# Side-chain swaps in a minibinder for AFE_1321

The target was the UPF0145 protein AFE_1321 from Acidithiobacillus ferrooxidans: MIVVSSEHIYGETIVTSLGTVSGTAICSRSQAGNFLGKLRAIAGGRMSGYEKIMREARDAAIAEMIADAKKNGADAIVAFRIANGGMTVGDDDEFVEVLAYGTAVQIKKSV

The starting binder had 93 residues: GVKFVVRVPDPEQGRAVNAAIKLDLDAEPPTLDIALIYYDKDGNRRREKIKLDVSSGDFERQLEEFAREHLLSEEVRRAFVKEILAAVAAAAQ

Co-folded model of the target and the binder:
Amino acid sequence: MIVVSSEHIYGETIVTSLGTVSGTAICSRSQAGNFLGKLRAIAGGRMSGYEKIMREARDAAIAEMIADAKKNGADAIVAFRIANGGMTVGDDDEFVEVLAYGTAVQIKKSV
Amino acid sequence: GVKFVVRVPDPEQGRAVNAAIKLDLDAEPPTLDIALIYYDKDGNRRREKIKLDVSSGDFERQLEEFAREHLLSEEVRRAFVKEILAAVAAAAQ
């Protein structure tokens, strides 16, 4: 499925707007909670682990958004965006909600 | 405390249930905080929070009731509870 951040797709004509589609995932800013204390000993790995965690959350949110678009009969998603928001659990604000969203569209089929 | 995320795909909804979890076994009483993001029967994204006493004799029943109250699929409820109970058991070692 074509996913673009622009409102148009080069070489294609949009014929139907199916509305907003989205997907979401949560990640922790610290991987320490996911590995029950193992990451505390790896100072450099903390930076590497964070980037991997954020990428995995973005990929999961995007996959869910694409599945939402396919369920609605979309050919493509335009105006694609990622939004991140802080998330509090108890008195802890180390979590991030990742939201992927865009406009699901149908494009003109070649004859 | 220990912090983790639980993500359970629900094939019937085409969405995943996500929970951010803080487990504090050093608290008095030991606590489990859950912030749940789920989708209701109408497809609307919902958020719910609960705080549970892990030392309570009713802890597992309360967790199961929370899952039943908000999650649509029995398979998803069971997977959600199983992952949380496994994480609590691992943290207690």

The binder's four strands lay across a hydrophobic patch formed by target Ile26, Met87, Val89 and Phe95. Around it were the target's acids: Glu64 and Asp68 on a helix, Asp91, Asp92 and Glu94 on a loop, and Glu97 on a strand.

Every structure here was predicted, and every outcome rests on a computed assessment of its interface, not a measurement. Each mutant was compared with the template, the best design up to that point.

## The central patch and its acidic rim

We began with A20K, on the binder's second strand, where alanine had rested against target Ile26, Met87 and Phe95. The modelled interface deteriorated sharply, leaving no reliable pose. A long, charged side chain probably could not fit among those nonpolar groups.

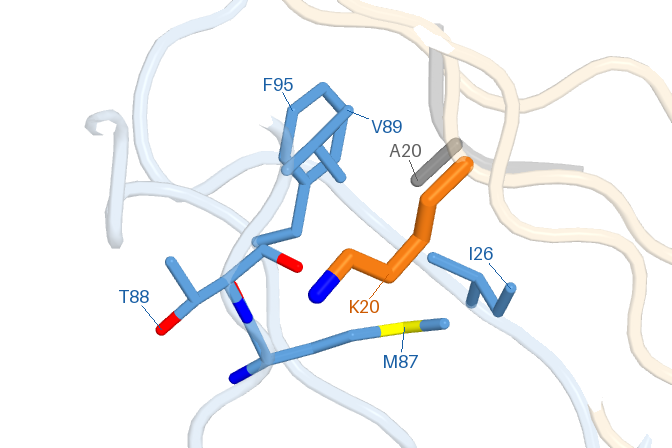
A20K laid onto the template's pose, with the old side chain gray, the new one orange, and target residues including Ile26, Met87 and Phe95 blue. Each close-up shows one of several predicted models, with close polar atoms joined by dashes; some don't hold up in repeat predictions, and the text doesn't count them.

N18V/A20Y changed the same alanine along with binder Asn18, which had leaned on target Ile26. This mutant ranked far lower and could not be placed with confidence. Tyrosine may have crowded the patch, though the valine could also have contributed.

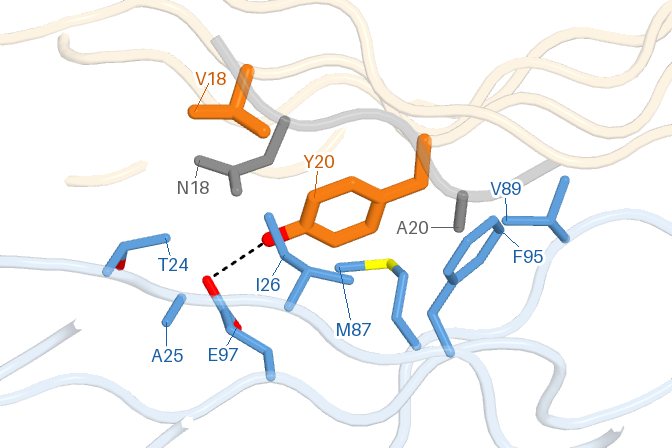
N18V/A20Y near target Thr24, Ile26, Met87 and Phe95.

In F4L/K22E, binder Phe4 had grazed target Gly33, Asn34 and Phe95, while Lys22 had formed a salt bridge with target Asp91 and lain against Asp92. The mutant ranked lower. Leucine only brushed Phe95, and glutamate put negative charge beside Asp92, so repulsion was a plausible cause.

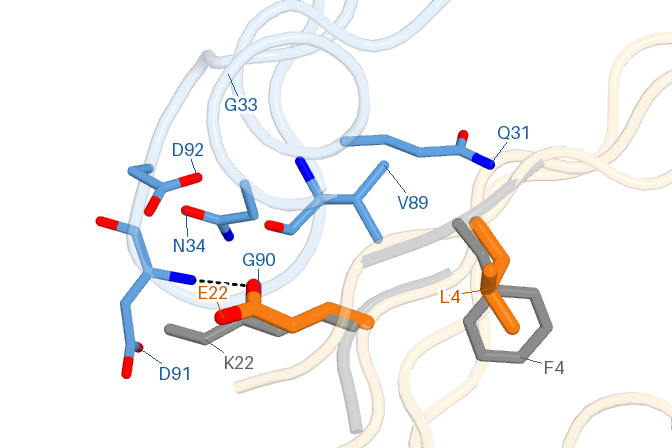
F4L/K22E near target Gly33, Asn34, Asp91 and Asp92.

Next came V5A/R15N/I21V/D33S. Binder Val5 had contacted target Ile26, Cys27 and Phe95, and Arg15 had bridged to Glu64 and Asp68 while hydrogen-bonding to the Ser22 backbone. Ile21 had skimmed target Val89 and Phe95, and Asp33 had met Gly90. The ranking fell steeply, with no dependable pose. Giving up nonpolar packing and salt bridges together was probably too costly.

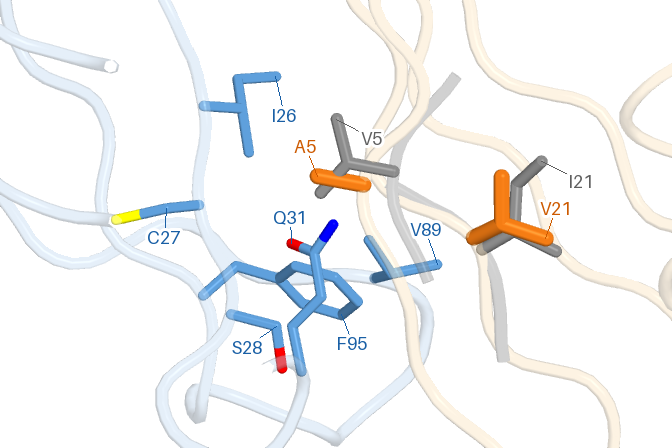
The V5A and I21V swaps near target Ile26, Cys27, Val89 and Phe95.

F4V/A16L/Y39M/R45Y altered the lightly engaged Phe4 and Ala16, whose backbone had hydrogen-bonded to target Glu64. Binder Tyr39 had grazed target Thr24 and Glu64, and Arg45 had paired with Glu97. The modelled interface deteriorated. Valine made no steady contact, leucine kept the backbone bond, and methionine met target Ser22 and Thr24. The new tyrosine touched Thr24 and hydrogen-bonded to Glu97, perhaps a poor substitute for a salt bridge.

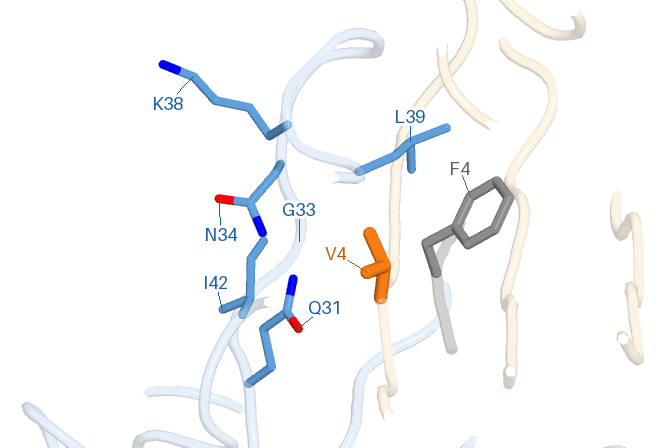
The F4V swap near target Gln31, Gly33 and Asn34.

In K3V/A20V/I21M/R47W, binder Lys3 had paired with target Asp92 and Glu94, touched Phe95 and shared a backbone hydrogen bond with Asn34. Ala20 had sat on the patch, Ile21 at its fringe, and Arg47 had bridged to target Glu97. This mutant ranked much lower and had no credible pose. Either the lost positive charges or added bulk at position 20 could have explained that.

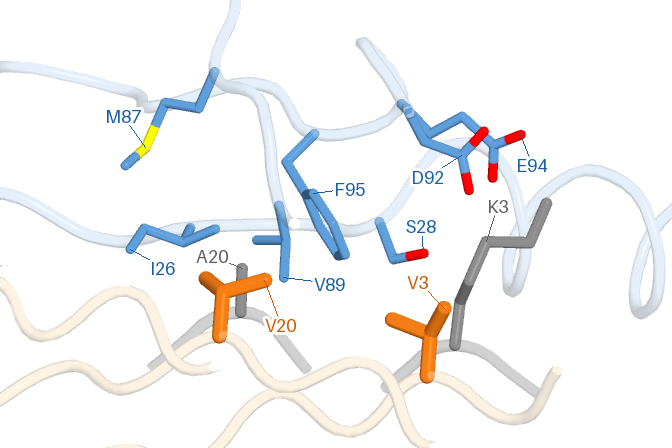
The K3V and A20V swaps near target Ile26, Asp92, Glu94 and Phe95.

A20R/A90Y combined the patch alanine with one on the binder's second helix, which had just reached target Leu36. The modelled interface deteriorated severely, and placement was uncertain. Crowding at position 20 would fit every replacement tried there, although only lysine was tested alone.

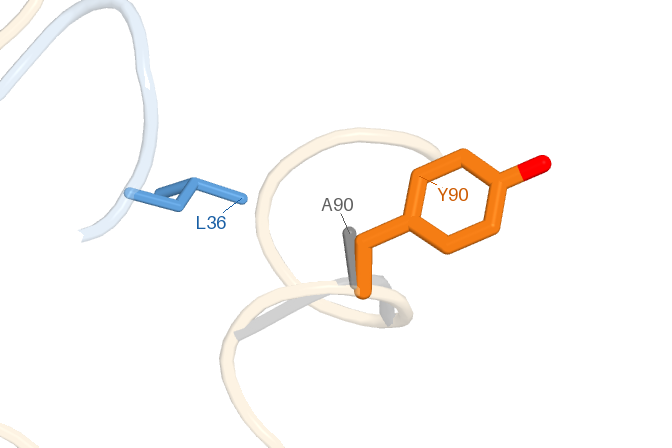
The A90Y swap laid onto the template's pose, beside target Leu36.

K3N/A19V/A35V/R47Y replaced the salt-bridging Lys3 and Arg47, plus Ala19, which had brushed target Ile26, and Ala35, which had rested on target Val89. It ranked lower. Val19 still barely met Ile26, while Val35 reached both Met87 and Val89. Asparagine hydrogen-bonded to target Ser28 and Asp92, and tyrosine to Glu97, but these neutral contacts probably did not make up for the lost charge pairs.

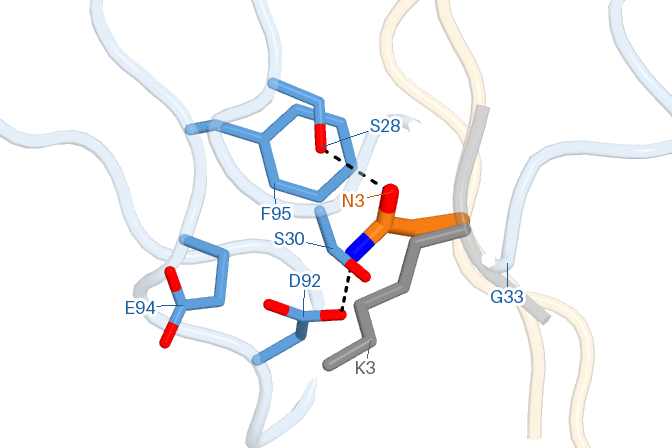
The K3N swap near target Ser28, Asp92, Glu94 and Phe95.

## The fringe of the binder's sheet

With I21G/G57A, binder Ile21 had only skimmed target Val89 and Phe95, and Gly57, in a loop, had made no steady contact. The modelled interface improved, and this mutant became the template. Neither new residue gained a contact, so the reason remained unclear. Elsewhere, binder Val5 reached target Gln31 and Lys22 added a salt bridge to Asp92, while Ala20 left Met87.

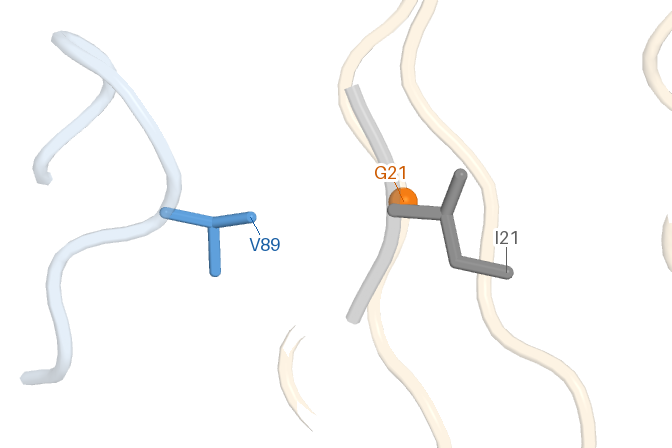
The I21G swap beside target Val89.

Then came F4R/I34D/Y39M/R47E. In this template, binder Phe4 and Ile34 had grazed target Phe95 and Val89 respectively, Tyr39 had hydrogen-bonded to Glu64, and Arg47 had paired with Glu97. The mutant ranked far lower, without a trustworthy pose. Glutamate may have repelled Glu97, and aspartate may have disturbed the binder's third strand.

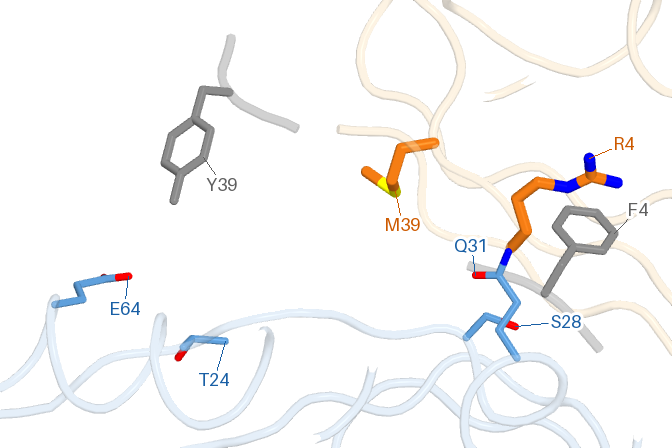
The F4R and Y39M swaps near target Thr24, Ser28, Gln31 and Glu64.

V5L/R7V/N18Q/I34Y changed binder Val5 and Asn18, both on target Ile26, and the peripheral Ile34. It also removed Arg7, which had bonded to the backbone of target Thr24 and bridged to Glu64. The modelled interface deteriorated greatly, and no pose was convincing. Losing arginine's polar contacts was one possible cause among the four swaps.

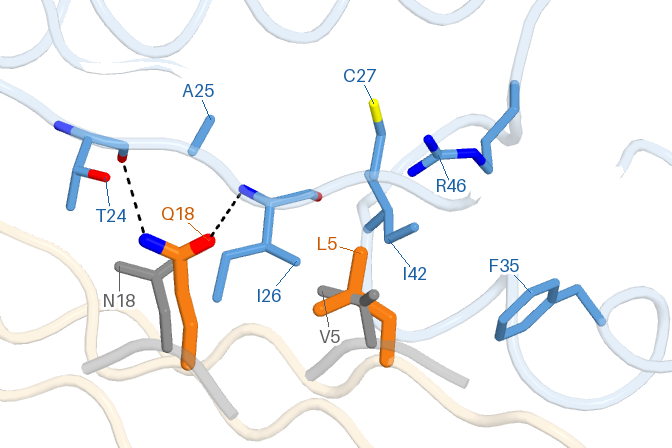
The V5L and N18Q swaps near target Thr24, Ile26, Cys27 and Phe35.

In R15K/A19K, binder Arg15 had linked target Ser22, Glu64 and Asp68, while Ala19 had barely met Ile26. A steep drop in rank followed, with no secure placement. Lysine kept the charge at position 15 but perhaps lacked arginine's hydrogen-bonding geometry; the lysine at 19 could equally have been responsible.

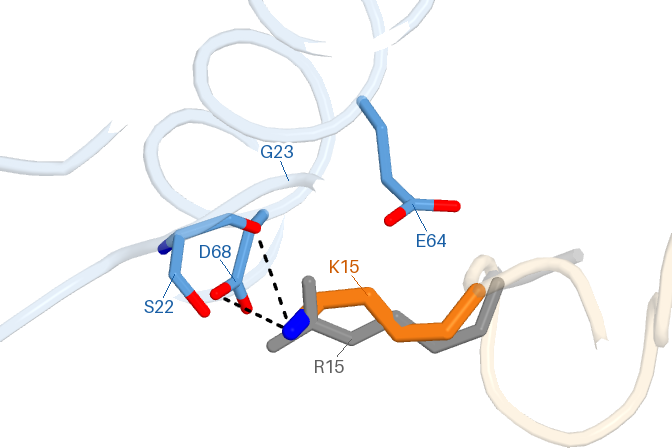
The R15K swap near target Ser22, Glu64 and Asp68.

## The first strand and the target's loops

V5L was then tried alone, where valine had touched target Ile26, Cys27, Gln31 and Phe95. It ranked higher and became the template. Leucine retained Ile26 and Phe95 and reached target Phe35, suggesting that a slightly longer nonpolar side chain filled this spot better. Its earlier companions had probably masked that benefit.

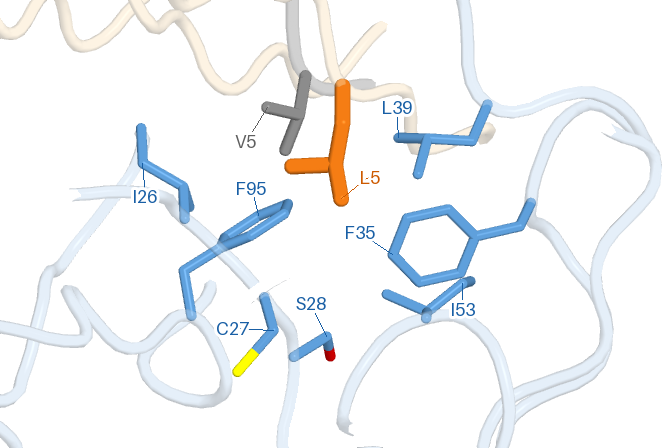
V5L near target Ile26, Cys27, Phe35 and Phe95.

Next door, F4W replaced a phenylalanine that had lightly touched target Phe35 and Phe95. The modelled interface deteriorated sharply. Tryptophan made the same faint contacts, and binder Lys22 lost its bridge to target Asp92 while Lys3 regained Glu94. These shifts did not readily explain so large a drop.

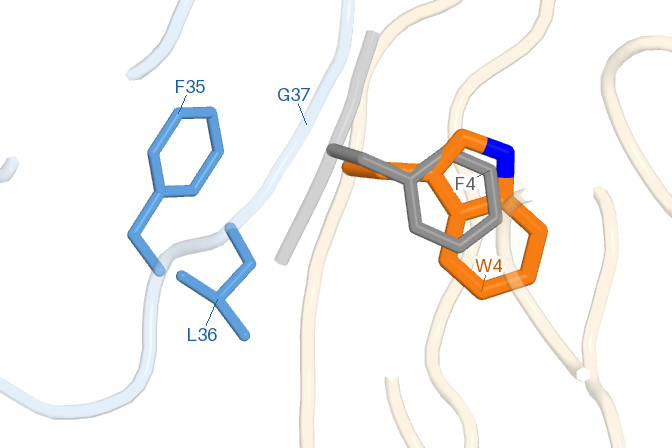
F4W near target Phe35, Leu36 and Gly37.

G1S changed the binder's first residue, which had grazed target Asn34. The ranking was essentially unchanged, and the template stayed. Serine also just grazed Asn34, probably too peripheral to matter.

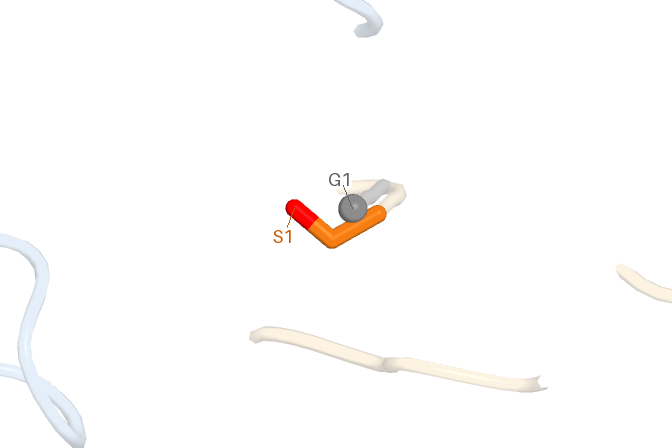
G1S, with no target residue close enough to be drawn.

In L5P/R47E, binder Leu5 had nestled against target Ile26, Phe35 and Phe95, and Arg47 had paired with Glu97. This mutant ranked far lower and lacked a reliable pose. Proline could have disrupted the strand's hydrogen bonding, while glutamate would have faced a like charge.

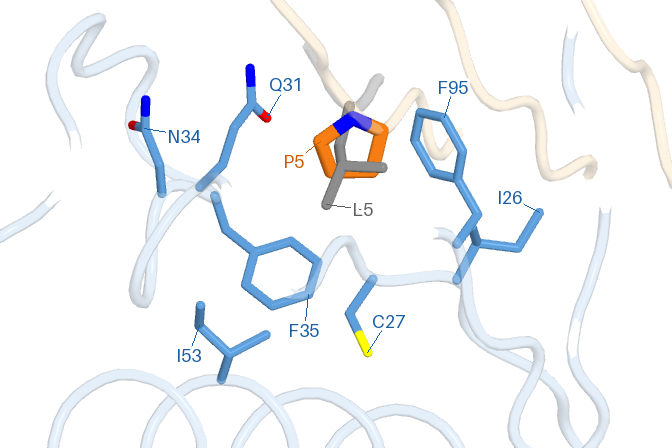
The L5P swap near target Ile26, Phe35 and Phe95.

V6I/D24K/A35V/L72P altered three binder residues with no steady target contact, plus Ala35, which by now only brushed target Met87 and Val89. The modelled interface improved, making this the template. Lys24 formed a salt bridge with target Asp91, and Val35 settled onto Met87 and Val89, while Ile6 and Pro72 made no lasting contact. The added charge pair and packing were likely contributors, though neither was isolated.

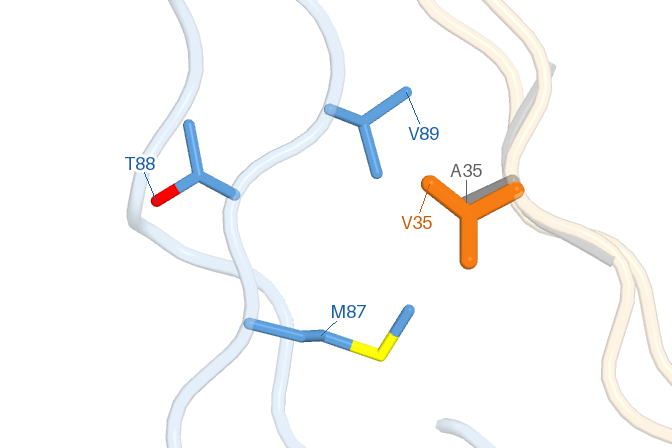
The A35V swap near target Met87, Thr88 and Val89.

## The whole interface

That mutant was the best overall, ranking far higher than the start with a confidently predicted interface. It carried V5L/V6I/I21G/D24K/A35V/G57A/L72P: GVKFLIRVPDPEQGRAVNAAGKLKLDAEPPTLDIVLIYYDKDGNRRREKIKLDVSSADFERQLEEFAREHLPSEEVRRAFVKEILAAVAAAAQ

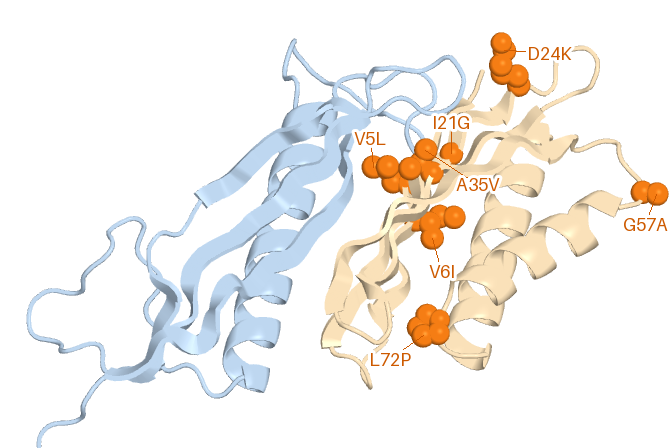
The final complex, target pale blue and binder pale orange, with side chains that differ from the start as orange spheres.

The predictions favored a nonpolar center of carefully matched size. Binder Leu5 and Ala20 covered target Ile26 and Phe95, Val35 covered Met87 and Val89, and Ile37 spanned Ile26 and Met87. Leucine outranked valine at position 5, whereas every mutant with a larger residue at position 20 fared badly.

Around that center, they favored positive side chains facing the target's acids: binder Arg7 and Arg15 at the Glu64 and Asp68 helix, Lys3, Lys22 and Lys24 at the Asp91 and Asp92 loop, and Arg45 and Arg47 at Glu97. Mutants that gave up these residues ranked lower, though each carried other swaps too.

The models argued against bulk or charge at binder position 20 and tryptophan at position 4. Less directly, they also disfavored acids at positions 22 and 47 and proline within the first strand.